Substitutions in a minibinder against a Priunavirus beta-sandwich protein

The target was the LtfC/p132/Gp6 beta-sandwich domain-containing protein from Priunavirus.

Target sequence: MIENRVLDLSVDSKIAFAYVLKFQDVSVDPQGNTTTTDIDITGATFKSSIKDSLDDDGRLITDIDIRVATPNAGIATMTITKDKVDILEKAAVKDREKYNPRIRFVGYYDVIMTMPNKTPIRILEGKVYINDGVTG

Starting minibinder sequence: SDYRYRFFYDKQDVEAFKKIDEYIKDKDPFKEIEGRIEFEVEDDGKRYLATVLFKVFPPDKSGLRLLHIKNNGKKLKELN

Co-folded model of the target and the binder:
């Protein structure tokens, strides 16, 4: 079992970003058999910010939009519009990654999920990078 | 061009995750799983071969498992 989910985001410049998420419950009986079921995420809410540092005074760059899509199947979308991708591109550091010069670091993000009548939990965290394309 | 990225609509994502569930059901749920699936889709009267790259995190202490389809891991190749 893991404590935190780390997922670094690689965001292509000039185009919108989207991931699709699915949430499942895994239970284990005393014999070690697993049961996996989709979670009904009806009424779940999400909050996600991208900041330039992990420090308390880290500045907000923009946010990530996470929405319930097919609630009975536990499916949500995680999107950054093109306008927000442009904001990330402007906020990215100028130094390029040594082994991939089209990649620039932007900042850090997390995703907080709140199920109805439950305490919020952090379900994802990681770094955000911009991939520069040849088109410019 | 034979491939391009597309953001799938809800029903196509549901079908993708059904195929992912079949792919992973015999695998160890307590390990990270990466994979690739292919299936046909129809969009705007045209047929495509969809290729989807996915990753599955192990469950956390509460039993919550998170699967994701990467934005740049969805590719469509038009079929004649």
């Amino acid at each position: 079992m893991i404590e935190n989910r780390v997922l670094d985001l690689s965001v292509d410049s000039k185009i919108a970003f989207a991931y699709v998420l699915k949430f499942q419950d895994v239970s284990v009986d005393p014999q070690g058999n697993t049961t996996t079921t989709d979670i009904d995420i009806t009424g779940a809410t999400f909050k996600s910010s991208i900041k330039d540092s992990l420090d308390d005074d880290g500045r907000l760059i923009t946010d990530i939009d996470i929405r319930v899509a097919t609630p009975n199947a536990g499916i949500a979308t995680m999107t950054i519009t093109k306008d927000k991708v442009d904001i990330l591109e402007k906020a990215a550091v100028k130094d390029r990654e040594k082994y991939n010069p089209r990649i620039r670091f932007v900042g850090y993000y997390d995703v907080i999920m709140t199920m109805p009548n439950k305490t919020p939990i952090r379900i994802l965290e990681g770094k955000v990078y911009i991939n520069d394309g040849v088109t410019g | 061009s034979d491939y391009r990225y597309r953001f799938f609509y809800d029903k196509q994502d549901v079908e993708a995750f059904k195929k992912i569930d079949e792919y992973i059901k015999d695998k160890d749920p307590f390990k990270e799983i990466e994979g690739r699936i292919e299936f046909e889709v129809e969009d705007d009267g045209k047929r495509y071969l969809a290729t989807v790259l996915f990753k599955v995190f192990p469950p956390d202490k509460s039993g919550l498992r998170l699967l994701h389809i990467k934005n740049n891991g969805k590719k469509l190749k038009e079929l004649n």

All structures and binding outcomes here were computed rather than measured.

The first trial made the binder substitutions L66K and I69K, and the complex was predicted to be far less stable than with the starting design, the initial baseline. Both positions lay in the binder's third strand. L66 had nestled among target residues R5, L21, F23 and L124, while I69 had formed a backbone hydrogen bond with target V20. The variant could not be placed reliably on the target. Putting lysine into a largely hydrophobic site beside an arginine was a plausible cause, though the two substitutions were not tested separately.

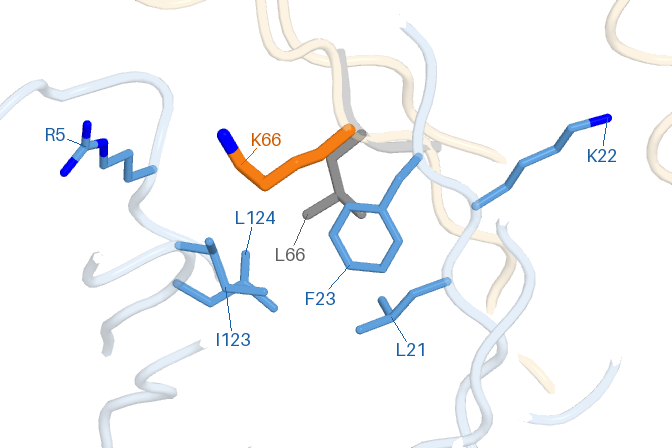
Binder substitution L66K, with the old side chain in gray, the new one in orange, and target residues including R5, L21, F23 and L124 in blue. Only one of the repeated predictions is pictured each time, with dashes for its possible hydrogen bonds; some don't hold up in repeat predictions, and the text doesn't count them.

The second trial combined the loop substitutions P59R, D60N and K70Q, and the predicted verdict was a severely impaired binder. Binder R59 traded proline's backbone hydrogen bond with target I2 for bonds to N4 and V26. Binder D60 had formed a salt bridge with target R5, which the neutral N60 only grazed. Q70 added a hydrogen bond to target Y19. The new bonds apparently did not make up for what was lost, with the salt bridge one likely cost.

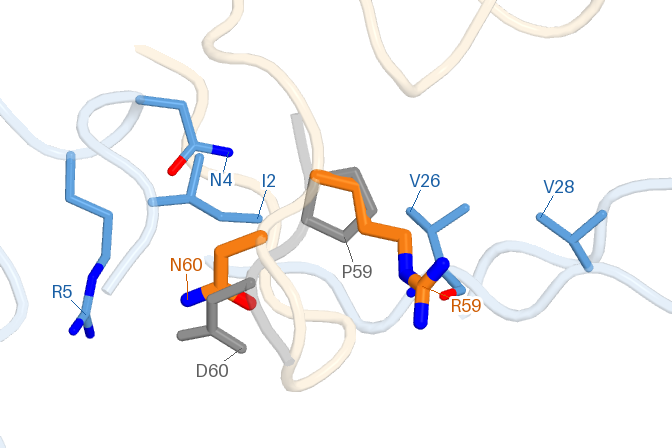
Binder substitutions P59R and D60N near target I2, N4, R5 and V26.

In the third trial, the variant with P29I and D60E behaved in the prediction as a badly compromised binder. In the binder's loops, P29 had rested against target T34 and D60 had paired with target R5. No dependable bound arrangement emerged, so the new contacts were unknown. Glutamate kept the negative charge, suggesting that its extra length, the loss of a loop-stiffening proline, or both were responsible.

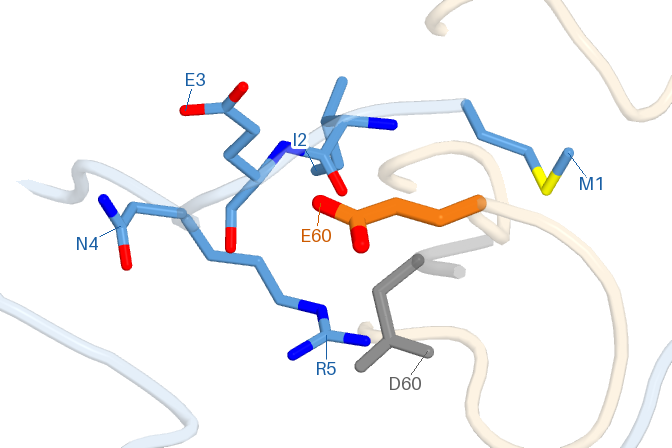
Binder substitution D60E, with the variant laid onto the earlier design's pose, beside target residues M1 through R5.

The fourth trial introduced D21S, P29E and F57V, which made a much poorer predicted binder than the baseline. D21, in the binder's first helix, had formed a salt bridge with target K22 and a hydrogen bond to target Q24. F57, in its second strand, had lain against target R5, V6 and L124, and P29 against target T34. The variant's position on the target was uncertain. Serine lacks the charge and valine the broad ring of the residues they replaced, but any of the three changes could have contributed.

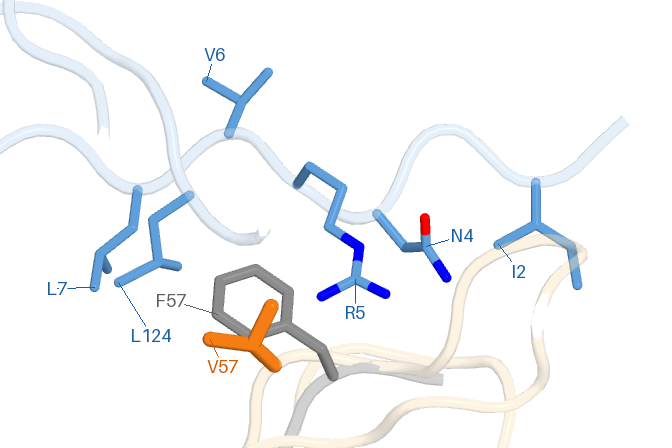
Binder substitution F57V near target R5, V6, L7 and L124.

With G63W and R65S in the fifth trial, the modelled grip on the target was far looser. Binder G63 and R65 had paired backbone to backbone with target V26 and Q24, respectively, and the arginine had also leaned against both. The prediction found no trustworthy placement for this variant. A bulky tryptophan may have disturbed the strand pairing, and serine would have offered much less surface than arginine.

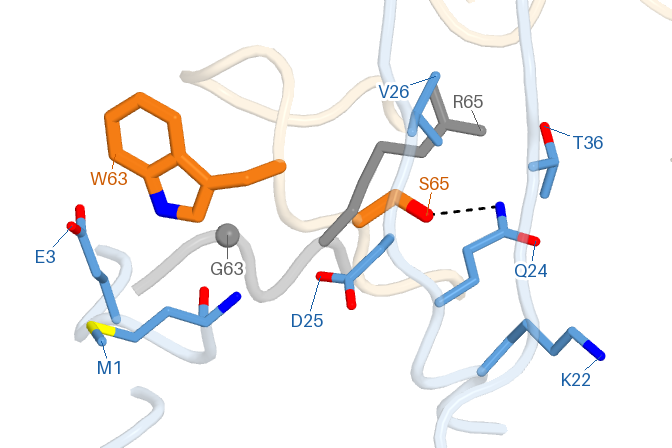
Binder substitutions G63W and R65S alongside target Q24, D25 and V26.

Following H68T and K70L in the sixth trial, the complex was predicted to be more stable. In the binder's third strand, H68 had touched target L7 and Y19, whereas T68 touched L7 and L21. Just past the strand, binder L70 kept lysine's contact with target Y19, added a hydrogen bond to it involving the backbone, and reached target L7. Some contacts disappeared, including the backbone bond between binder N71 and target A18. Together, a compact, strand-favoring threonine and a nonpolar leucine probably suited this hydrophobic patch better. Both were carried forward as the new baseline.

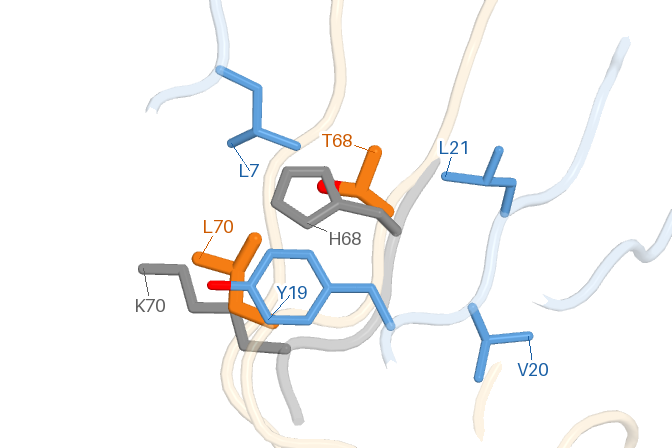
Binder substitutions H68T and K70L with target L7, Y19, V20 and L21.

The seventh trial tested L67I and T68V, and the computed verdict was an equivalent binder. Binder I67 kept the backbone bond with target K22 but gave up leucine's packing against K22 and Q24. Binder V68 added target Y19 to its neighbors L7 and L21. The loss and gain may have offset each other, and the baseline stayed as it was.

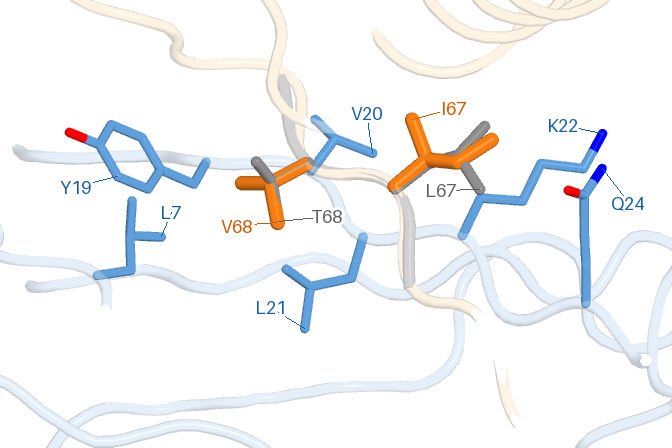
Binder substitutions L67I and T68V near target L7, Y19, L21, K22 and Q24.

In the eighth trial, the variant with K61E, L64K and L67I was modelled as a compromised binder. Binder position 61 still touched target M1, and I67 behaved as before. Binder L64, in the third strand, had rested against target R5 and F23, while K64 instead met I39 and formed a salt bridge with target D25. That charge pair may have been a poor exchange for nonpolar contact with the aromatic ring, although the trial did not isolate it.

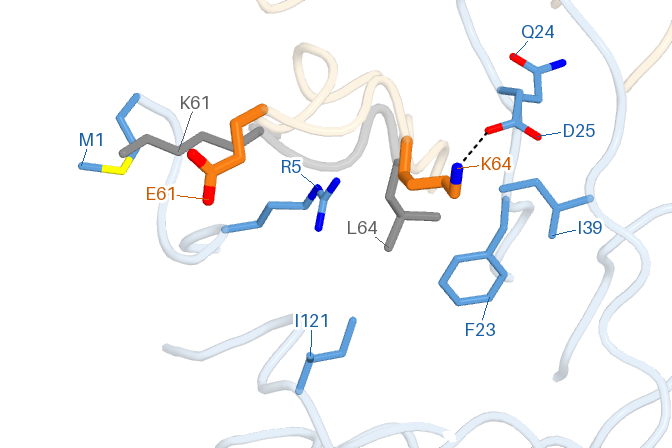
Binder substitutions L64K and K61E with target M1, R5, F23, D25 and I39.

The ninth trial, G63P with I69L, gave a poorer predicted binder than the baseline. Binder L69 preserved both the backbone bond and the packing with target V20. Binder P63 lost the backbone bond to target V26 and only brushed Q24 and D25. Proline restricts the backbone and has no amide hydrogen to donate, so disrupted strand pairing seemed the likelier explanation.

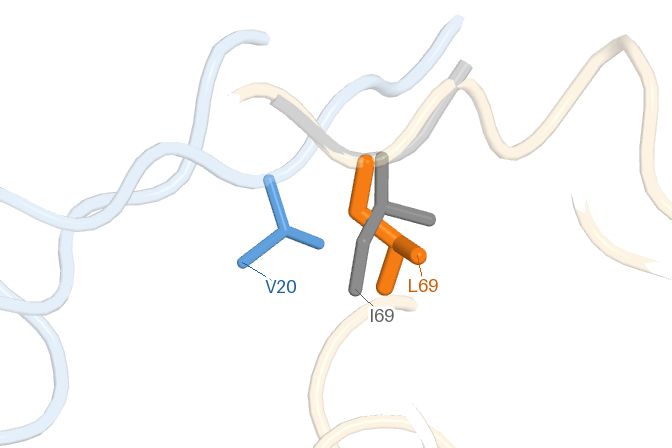
Binder substitution I69L beside target V20.

With Y5K and N72D in the tenth trial, the predicted grip was about as tight as before. Binder position 5 had no persistent target contact with either side chain, and position 72 lost only a glancing touch with target A18 and Y19. These loop positions appeared peripheral, and neither substitution was kept.

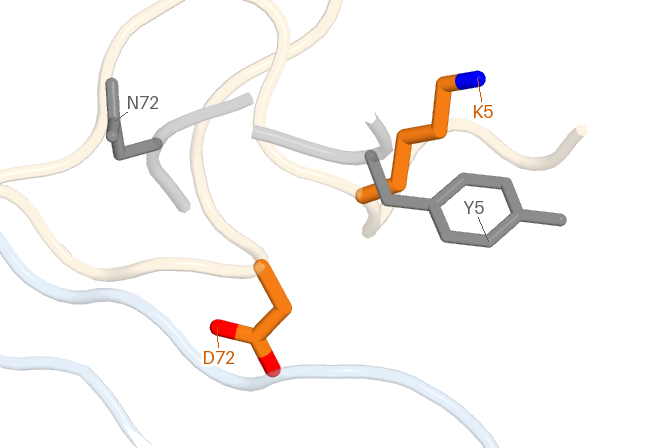
Binder substitutions N72D and Y5K, with the old binder laid onto the new pose and no target residue close enough to be drawn.

Following F17V and L70Q in the eleventh trial, the complex was predicted to be about equally stable. In the binder's first helix, V17 still met target K22 and I75 but no longer reached V20 or L21. Binder Q70 stayed against target Y19 while losing the hydrogen bond to it and the contact with L7. Meanwhile, binder Y9 picked up target V20 and I75, perhaps compensating for the missing ring. Neither F17 nor L70 seemed indispensable, but the baseline retained both.

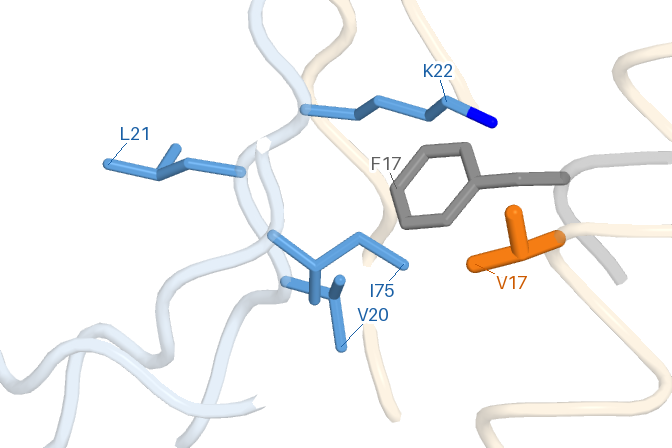
Binder substitution F17V with target V20, L21, K22 and I75.

The twelfth trial combined D13Q with L67I and T68V, and the predicted verdict was an improved binder. In the binder's first helix, D13 had touched only target V20, whereas Q13 also reached I75. The strand pair repeated its contacts from the seventh trial, where it had made no clear difference to the same baseline. That comparison pointed to D13Q as the source of the gain, at least alongside the pair. A longer, uncharged side chain probably sat more comfortably than aspartate against these hydrophobic residues. All three substitutions entered the baseline.

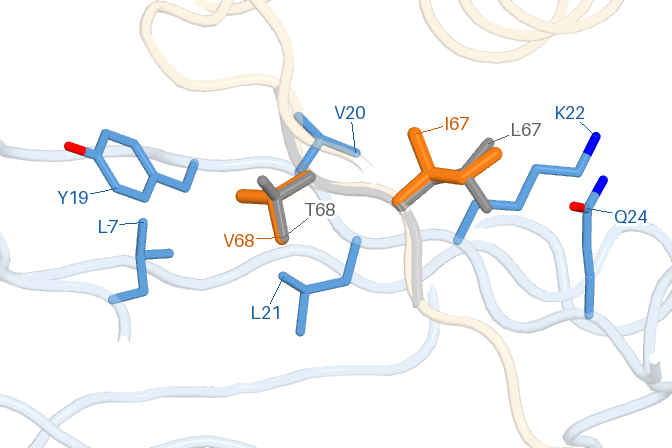
Binder substitutions L67I and T68V alongside target L7, Y19, L21, K22 and Q24.

In the thirteenth trial, the variant with Q13L and L64K behaved in the prediction as a compromised binder. Binder L13 kept target V20 but lost I75, so greater hydrophobicity did not bring more contact. Binder K64 again left target F23 for I39, this time without a salt bridge to D25. The salt bridge between binder D21 and target K22 also disappeared. Either substitution could have been responsible.

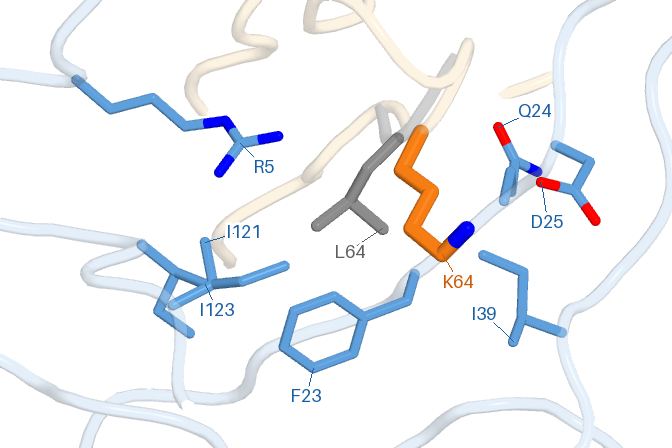
Binder substitution L64K near target R5, F23, D25 and I39.

Relative to the baseline, D10P and K61R in the fourteenth trial made an equivalent predicted binder. Binder position 10, in the first helix, only skimmed target T70 before and after. Binder R61 exchanged lysine's contact with target M1 for a faint one with I2. Both positions seemed to contribute little, and the substitutions were not kept.

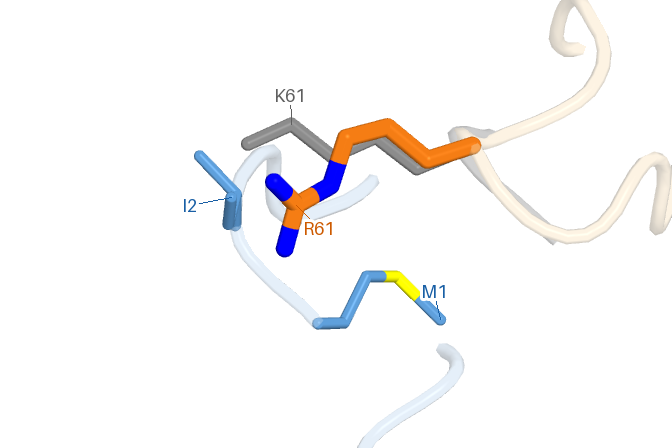
Binder substitution K61R near target M1 and I2.

With Q13G and P59I in the fifteenth trial, the modelled grip was looser. Glycine left binder position 13 with no side chain to cover target V20 and I75, and may also have destabilized the helix. Binder I59 still touched target V26 but lacked the backbone bond to I2, and binder D21 lost its salt bridge with target K22. The costs to helix and loop could not be separated.

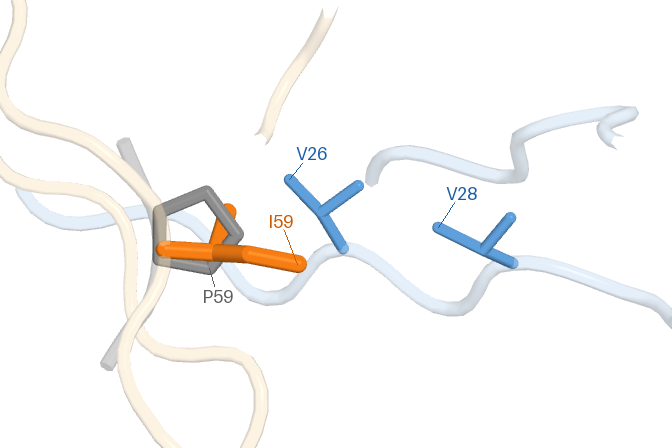
Binder substitution P59I beside target V26 and V28.

Following F17T, R65K and L66Y in the sixteenth trial, the complex was predicted to be less stable. Binder T17 hydrogen-bonded to target K22 but lost V20, L21 and I75, while K65 reproduced arginine's contacts. Binder Y66 gained a hydrogen bond to the backbone of target I123 and lost L21. The new polar bonds may not have repaid the lost hydrophobic contact. The backbone bond between binder P59 and target I2 was also missing.

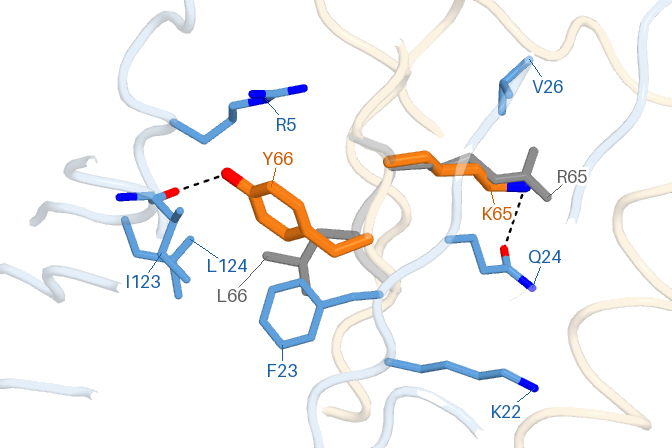
Binder substitutions L66Y and R65K with target R5, F23, Q24, I123 and L124.

The seventeenth trial made Q13M, V68Y and L70R, and the computed verdict was an impaired binder. Binder M13 maintained contact with target V20 and I75. Binder Y68 lost target L21, however, and R70 lost target L7. Like histidine before it, tyrosine may have fitted position 68 less well than a small branched residue, though its effect was not isolated.

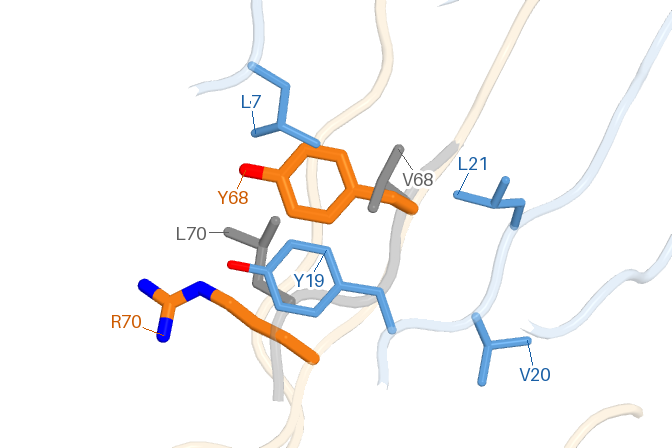
Binder substitutions V68Y and L70R with target L7, Y19, V20 and L21.

The best design was therefore the one from the twelfth trial, carrying D13Q, L67I, H68V and K70L relative to the start. It was predicted to bind far better than the starting design, and its interface was modelled with confidence.

Final minibinder sequence: SDYRYRFFYDKQQVEAFKKIDEYIKDKDPFKEIEGRIEFEVEDDGKRYLATVLFKVFPPDKSGLRLIVILNNGKKLKELN

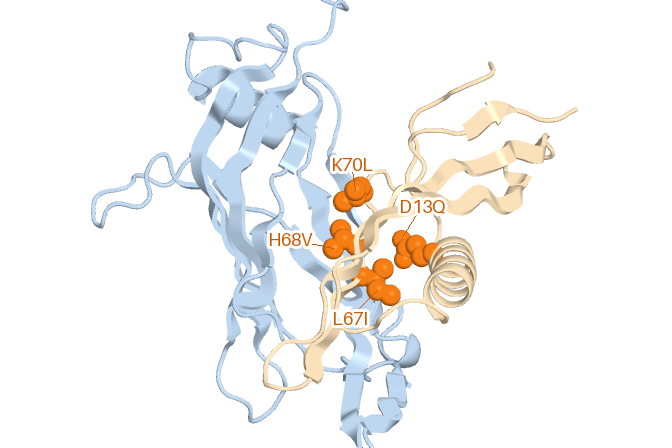
The whole final complex, with the target in pale blue, the binder in pale orange, and the side chains that differ from the start as orange spheres.

Against this target, the predictions favored a binder strand whose positions 63, 65, 67 and 69 paired through the backbone with target V26, Q24, K22 and V20. The side chains between them did best when they suited a largely hydrophobic surface: leucines at 64 and 66 against target F23 and its neighbors, and a compact valine or threonine at 68 against target L7 and L21. Leucine at binder position 70 extended that cover, although glutamine was tolerated in one combination.

Around the strand, the favored binder placed the uncharged Q13 and the nonpolar F17 against target V20 and I75, and the aromatic F57 against target V6 and L124. It kept P59 by target I2, with the acidic D21 and D60 opposite target K22 and R5. The unfavorable substitutions all came in combinations, so each warning is tentative, but the predictions argued against lysine at binder positions 64 and 66, proline or tryptophan at 63, tyrosine at 66 and 68, glycine or leucine at 13, and giving up either salt bridge.